User: The target is a DUF3805 domain-containing protein from Bacteroides.

Target sequence: FMVLECSFTVKKGDSTAEAEKIIASLEVRKEGAKYPAEIIPVRLSEIYQINEAYEWVDAIVKELLKKDFQGMEEDIAKMQQVIDKGDIGPKKKDAWLAFGIVLCVILANEVDGMEWHTLIDGNREAPVLLNTATGEWIDPMKLVWSKVKAGAKVELAETYDALF

Starting binder: NLRNLSEEEESELKEAVRAIRRTKKAMAKAIYKDESLSEEEKRELVVAVFEIAREIIKDLFEAFGLDEADFEEFMESQ

Predicted structure:
């Protein structure tokens, strides 16, 4: 069983892997592997998912705290206050995923070298935040929800500080 | 897994690591905003900042009596 692997040149400073260059850099991968995880430039569906999460957090902060939400580091405390009110049940997966996504929105607003991409790994397709300097990426879906599933206390500031 | 530390020592170490990470982020932000640097220079300097911060955290672990295995495990669990 042979799997073709698409390897893409990650963005190199100015603008960018052009689609044709990315396609031309295909590699053949040998034996036994499932389709490897890939990250590609963010697709429209993932942009909608990111925006929907942001809008929901913005709305709940305004509704519960009567405060503005600008998507910056000072807003992390507002998100924590919403969580501390205790109205979000541990089974509300979409809410906990939205908090993880919005932590990454904040990081991308604060640090210019962070870029949205789409992860495709055969099991799921999801937004991820790429550190363009290191080539490593952050999975927002695992930042907050994984802690809730484990019964751990959600400490957004600590989680955020560990992202970069 | 910080088995050889008291609760107070563990808290102190974690707070120090967080402070180092905040400084790392501040340096990266300043680098990205420096218009005299090319995009390639920005990436190289940010990578250097990441490597320096990693070494500082590693030295901090040694100061607390922790070995390299403890450091690697902590960094992977983040």
């Amino acid at each position: 069983f042979m799997v073709l692997e698409c390897s893409f040149t990650v963005k190199k400073g100015d603008s960018t892997a052009e689609a044709e260059k990315i396609i031309a850099s295909l590699e053949v991968r040998k034996e036994g592997a499932k389709y490897p995880a890939e990250i590609i430039p963010v697709r429209l569906s993932e942009i909608y998912q990111i925006n929907e999460a942001y809008e929901w957090v913005d709305a709940i902060v305004k509704e519960l705290l009567k405060k503005d939400f600008q998507g910056m580091e000072e807003d992390i405390a507002k998100m924590q206050q919403v969580i501390d009110k205790g109205d979000i049940g541990p089974k509300k997966k979409d809410a906990w995923l939205a908090f993880g996504i919005v932590l990454c929105v904040i990081l991308a607003n604060e640090v210019d070298g962070m870029e949205w991409h789409t992860l495709i790994d055969g099991n799921r397709e999801a937004p991820v935040l790429l550190n363009t300097a290191t080539g490593e990426w952050i999975d927002p879906m695992k930042l907050v929800w994984s802690k809730v599933k484990a019964g751990a206390k959600v400490e957004l500031a600590e989680t955020y500080d560990a992202l970069f | 897994n910080l088995r050889n530390l008291s609760e107070e020592e563990e808290s102190e170490l974690k707070e120090a690591v967080r402070a180092i990470r905040r400084t790392k982020k501040a340096m990266a932000k300043a680098i990205y905003k420096d218009e005299s640097l090319s995009e390639e220079e920005k990436r190289e300097l940010v990578v250097a900042v990441f490597e320096i911060a990693r070494e500082i955290i590693k030295d901090l672990f040694e100061a607390f009596g922790l070995d390299e295995a403890d450091f690697e495990e902590f960094m992977e669990s983040q």

All structures and binding outcomes here are computed predictions, not measurements.

What happens to binding when the binder carries E39N and R43S?

Model: Binding probably deteriorates sharply. In the binder's second helix, R43 rests against target A133, while E39 has no steady contact. The variant has no reliable pose. Serine may be too short to reach A133, but either replacement could be responsible.

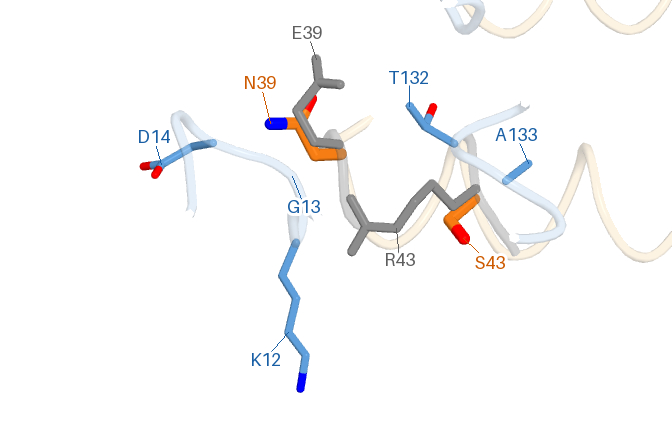
R43S and E39N overlaid on the earlier pose near target T132 and A133, with old side chains gray, new ones orange and target residues blue. Dashes in these pictures mark polar contacts in a single prediction; the text follows the consensus of the predictions, so the two can differ.

User: Gain, loss or no change from R22L with K29E?

Model: A large predicted loss, so the starting design remains the incumbent, the best so far. In the binder's first helix, R22 forms a salt bridge with target D161, and K29 with target E110. The variant finds no dependable placement, plausibly because leucine cannot pair with an acid and glutamate repels one.

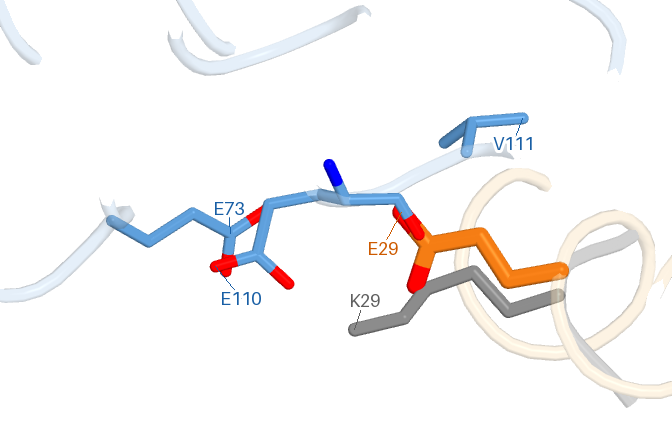
K29E overlaid on the earlier pose near target E73, E110 and V111.

User: Describe the binding consequence of L2W with R21L.

Model: Improvement, as modelled, making this the incumbent. In the first helix, binder R21 touches target A162, whereas L21 lies against both D161 and A162. Leucine may suit that small nonpolar side chain better. The binder's Q78 also gains a backbone hydrogen bond to target K147. Loop position 2 has no steady contact either way, though its contribution cannot be excluded.

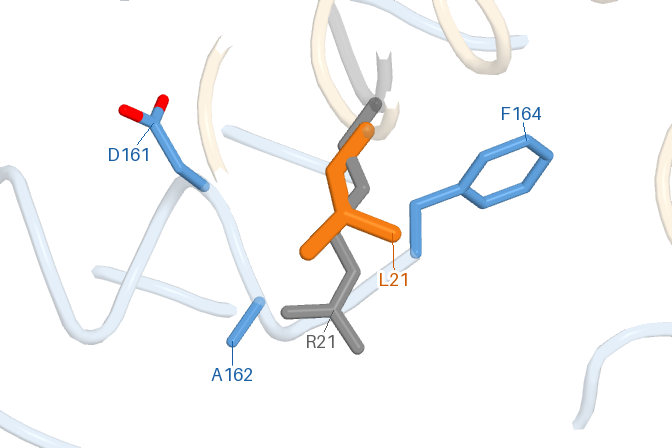
R21L beside target D161, A162 and F164.

User: Report the expected outcome of K29H with F50L relative to the incumbent.

Model: Likely much impaired. Binder K29 pairs with target E110 and touches V111, while F50, in the second helix, sits against target T134 and F164. No convincing pose remains. Histidine is shorter than lysine and mostly neutral, so it may forfeit the salt bridge; leucine's share is unclear.

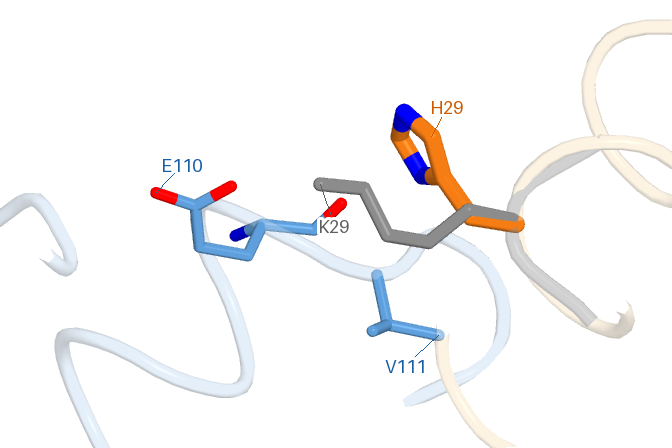
K29H overlaid on the earlier pose near target E110 and V111.

User: What happens with V46A and F50W?

Model: Binding probably falls steeply. The binder's V46 meets target A133, and its F50, a helical turn later, meets T134 and F164. The variant's placement is uncertain. Alanine might leave a gap, or tryptophan might crowd the patch.

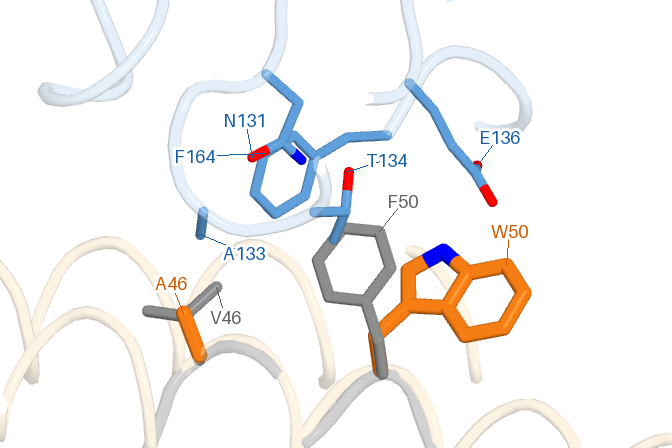
F50W and V46A overlaid on the earlier pose near target A133, T134 and F164.

User: Gain, loss or no change from R18D, K24I and Y32S?

Model: A heavy computed loss, with no trustworthy pose. Along the first helix, binder R18 pairs with target D161, K24 hydrogen-bonds to the backbone of target F164, and Y32 covers target V111, D112 and G113. Each replacement could hurt: aspartate brings a like charge, isoleucine's side chain cannot hydrogen-bond, and serine offers little surface.

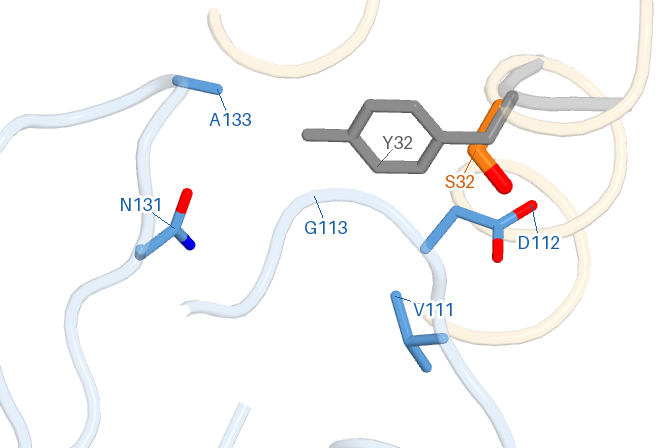
Y32S overlaid on the earlier pose near target V111, D112 and G113.

User: What follows from R18L with L21A?

Model: Improvement is predicted, and this becomes the incumbent. Binder position 18 gives up its salt bridge to target D161, but the leucine nestles against E158, D161 and A162. A21 only grazes D161, and binder K14 gains a salt bridge to target E158. L18 may be taking over the packing that L21 supplied.

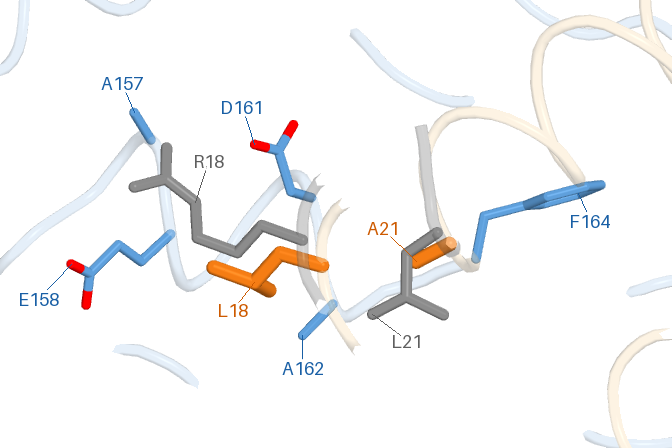
R18L and L21A beside target E158, D161 and A162.

User: Report the expected outcome of R22Y, K24M and F50S.

Model: Likely far below the incumbent, and without a credible pose. Tyrosine lacks the charge binder R22 offers target D161, methionine lacks K24's hydrogen bond donor, and serine offers little of F50's surface against target T134 and F164. Any of these could explain it.

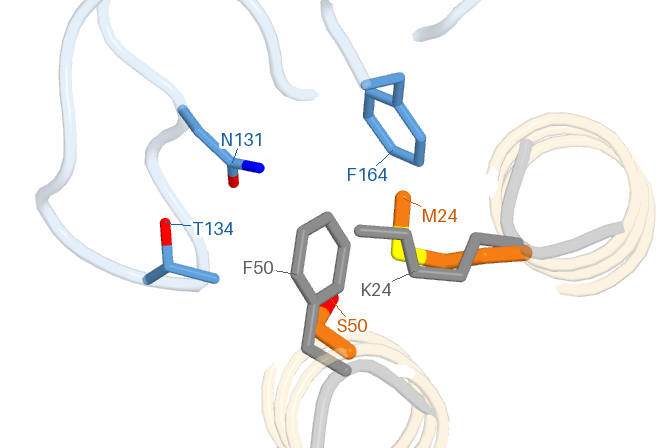
F50S and K24M overlaid on the earlier pose near target N131, T134 and F164.

User: What happens when the binder carries R22K, A28I and Y32F?

Model: Binding probably deteriorates badly, and no clear pose emerges. Lysine keeps the charge facing target D161, and phenylalanine keeps the ring facing V111 through G113. Binder A28, in the first helix, sits against target F164, where isoleucine may be too bulky, although the subtler replacements could also matter.

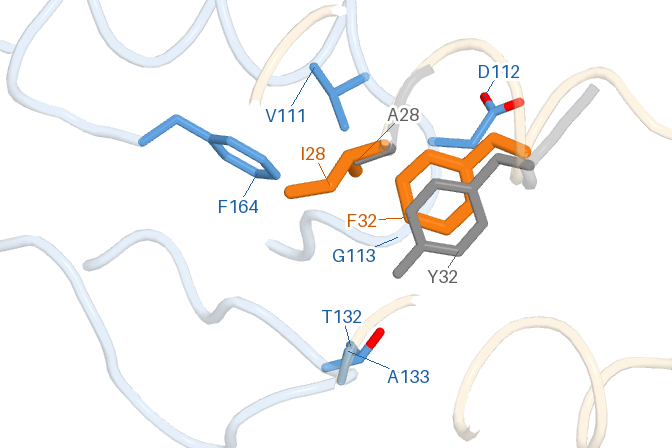
Y32F and A28I overlaid on the earlier pose near target V111, D112, G113 and F164.

User: Gain, loss or no change from L18Q with A21S?

Model: A large loss is expected. Binder L18 lies across target E158, D161 and A162, with A21 at the margin. The variant cannot be placed reliably. Both replacements add polarity without charge, perhaps weakening the packing with no salt bridge in return.

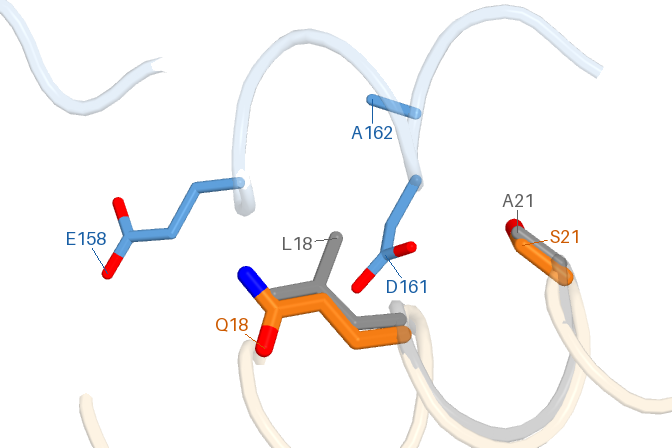
L18Q and A21S overlaid on the earlier pose near target E158, D161 and A162.

User: Give a verdict on K14E with K24R.

Model: Decline, and a steep one in the prediction. Binder R24 keeps lysine's hydrogen bond and packing with target F164, but E14, in the first helix, loses the salt bridge to target E158. Binder K25 trades its bridge with target E73 for a hydrogen bond to Y160's backbone, K29 picks up E73, and Q78 releases target K147. The charge reversal is the likelier cause, though it is not isolated.

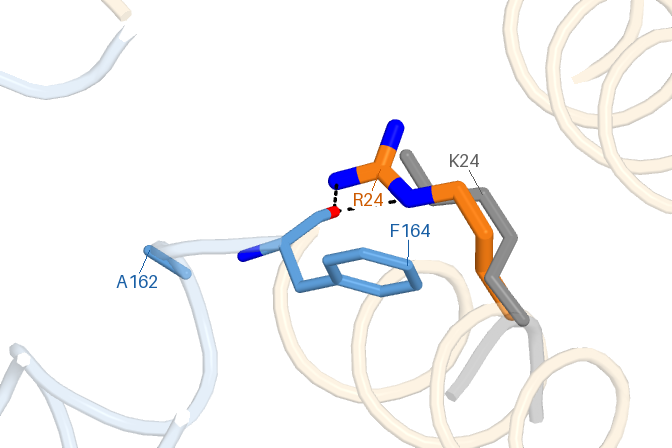
K24R beside target A162 and F164.

User: Report the expected outcome of R43V with Q78E.

Model: Likely much worse than the incumbent. Binder V43 still touches target A133, as arginine does. At the binder's tail, E78 loses the backbone hydrogen bond to target K147 and merely brushes A162. An extra negative charge may be unwelcome near this acidic surface, but the contacts hardly explain so large a drop.

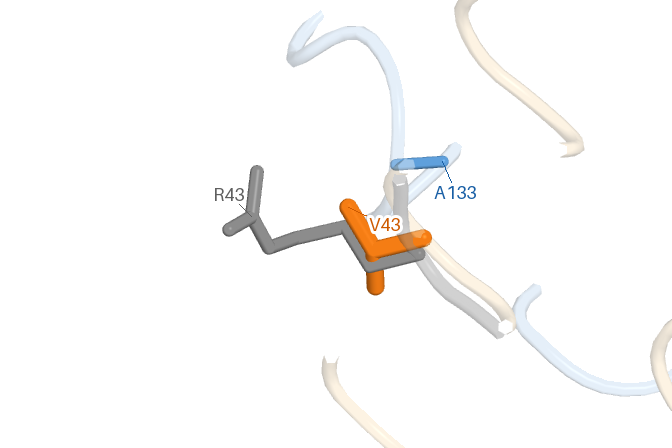
R43V beside target A133.

User: What happens with K24I and K29E together?

Model: Binding probably drops sharply, leaving no reliable pose. The binder loses the amine that bonds to target F164's backbone and puts an acid opposite target E110. Both replacements appear in earlier losing variants, but never alone, so the blame cannot be divided.

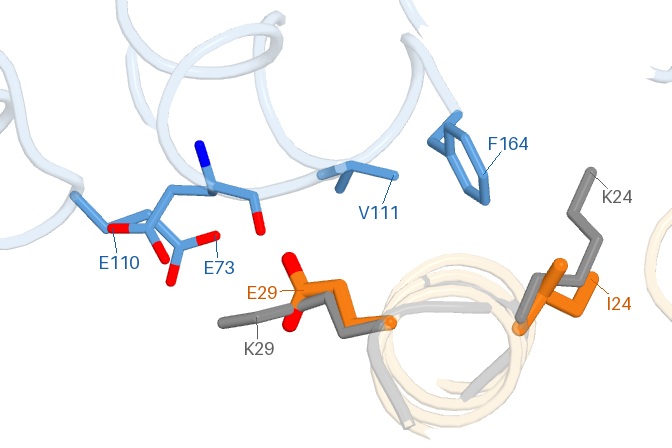
K29E and K24I overlaid on the earlier pose near target E73, E110, V111 and F164.

User: Gain, loss or no change from K14R, F50Y and R54F?

Model: A major predicted loss, with the placement unresolved. Arginine could in principle keep binder K14's bridge to target E158. In the second helix, tyrosine adds a hydroxyl that may fit poorly by target T134 and F164, while R54F removes a positive charge that only skims target E136. No single cause stands out.

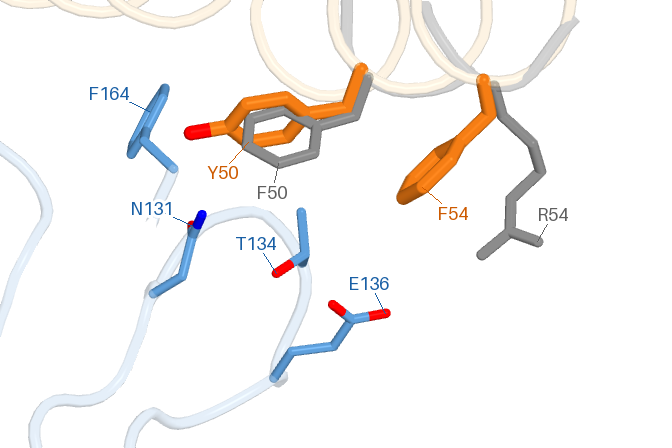
F50Y and R54F overlaid on the earlier pose near target T134, E136 and F164.

User: Sum up L18F, K24V and F50I.

Model: Decline, predicted to be large, with no dependable pose. Phenylalanine may be awkward where binder L18 meets target E158, D161 and A162. Valine cannot make K24's hydrogen bond to target F164, and isoleucine reshapes the contact with T134 and F164. Their effects cannot be separated here.

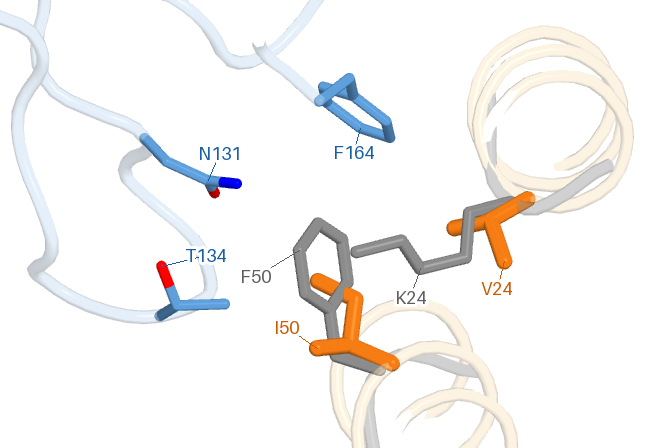
F50I and K24V overlaid on the earlier pose near target N131, T134 and F164.

User: Report the expected outcome of K25R, M27E and F50I.

Model: Likely improved, making this the incumbent. In the first helix, binder K25 pairs with target E73 and touches V111 and F164. R25 keeps all of that, adds a salt bridge to D161 and leans on Y160, plausibly thanks to its longer reach and broad charged tip. Binder I50 retains target T134 and F164, and position 27 still has no steady contact. The pose shifts, with binder L18 leaving target A162 and K29 leaving V111.

R25 is a tempting explanation, but it is not tested alone. Isoleucine can evidently be accommodated at 50, which casts suspicion on L18F or K24V in the previous variant.

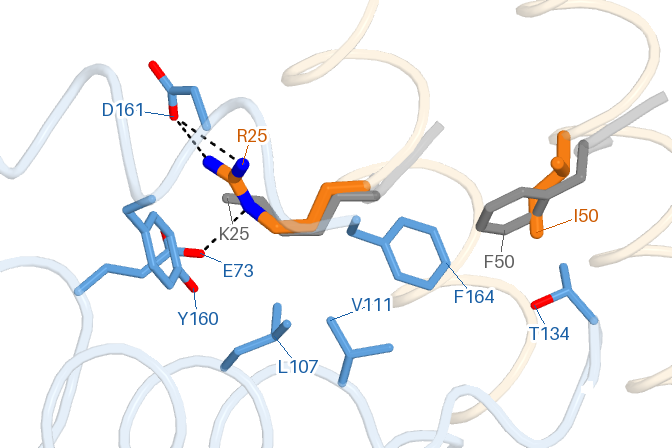
K25R and F50I among target E73, V111, T134, Y160, D161 and F164.

User: What happens to binding with A21L and A26E?

Model: It probably stays about level, so the incumbent stands. Where binder A21 scarcely reaches target D161, L21 packs against D161 and A162. Position 26, also in the first helix, goes from no steady contact to placing a negative charge near target E73. The pose shifts, and binder K29 gains a bridge to E73 and contact with V111. The added contacts and the repulsion may cancel out.

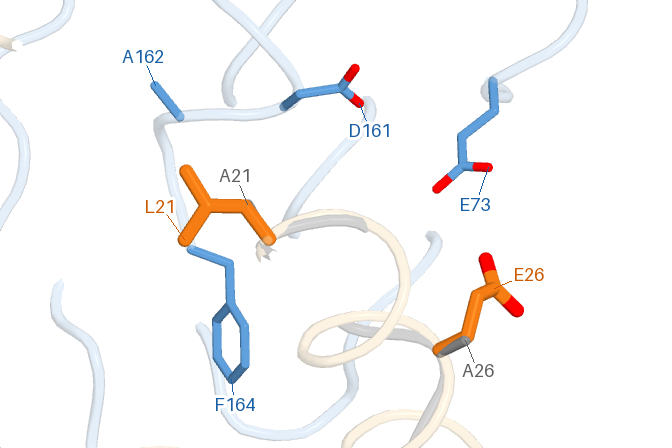
A21L and A26E near target E73, D161 and A162.

User: Which design is best overall, and what does this target want?

Model: The best carries L2W, R18L, R21A, K25R, M27E and F50I. It is predicted to bind far better than the start, with a confidently modelled interface.

Final binder: NWRNLSEEEESELKEAVLAIARTKRAEAKAIYKDESLSEEEKRELVVAVIEIAREIIKDLFEAFGLDEADFEEFMESQ

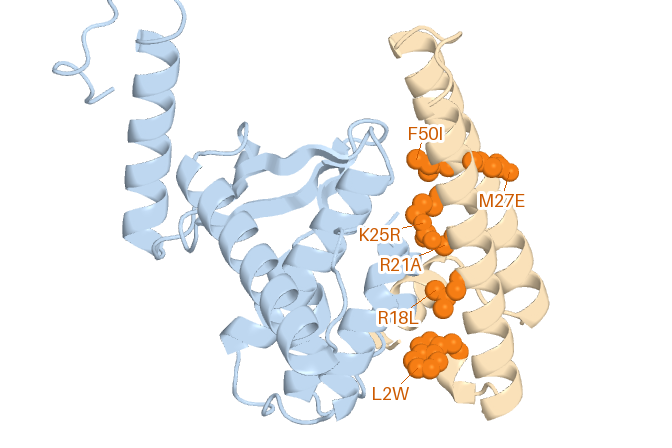
The final complex, with the target pale blue, the binder pale orange and side chains that differ from the start as orange spheres.

The predictions favor a first helix that presents positive charges to the target's acids: binder K14 to E158, R22 to D161, R25 to E73 and D161, and K29 to E110. Leucine suits binder position 18, against target E158, while 21 accepts alanine or leucine.

Target F164 is the hub. The binder surrounds it with K24, which hydrogen-bonds to its backbone, along with R25, a small A28 and a hydrophobic I50 that also meets T134. Binder Y32 covers target V111 through G113, V46 and V47 provide nonpolar packing on A133, and Q78 makes a backbone hydrogen bond to K147.

The predictions argue against acids at binder positions 14, 18 and 29, giving up lysine at 24, extra bulk at 28, and shrinking 32 or 46. Every variant changes several residues at once, so these preferences are inferences, firmest where a pattern recurs, as at 24 and 29.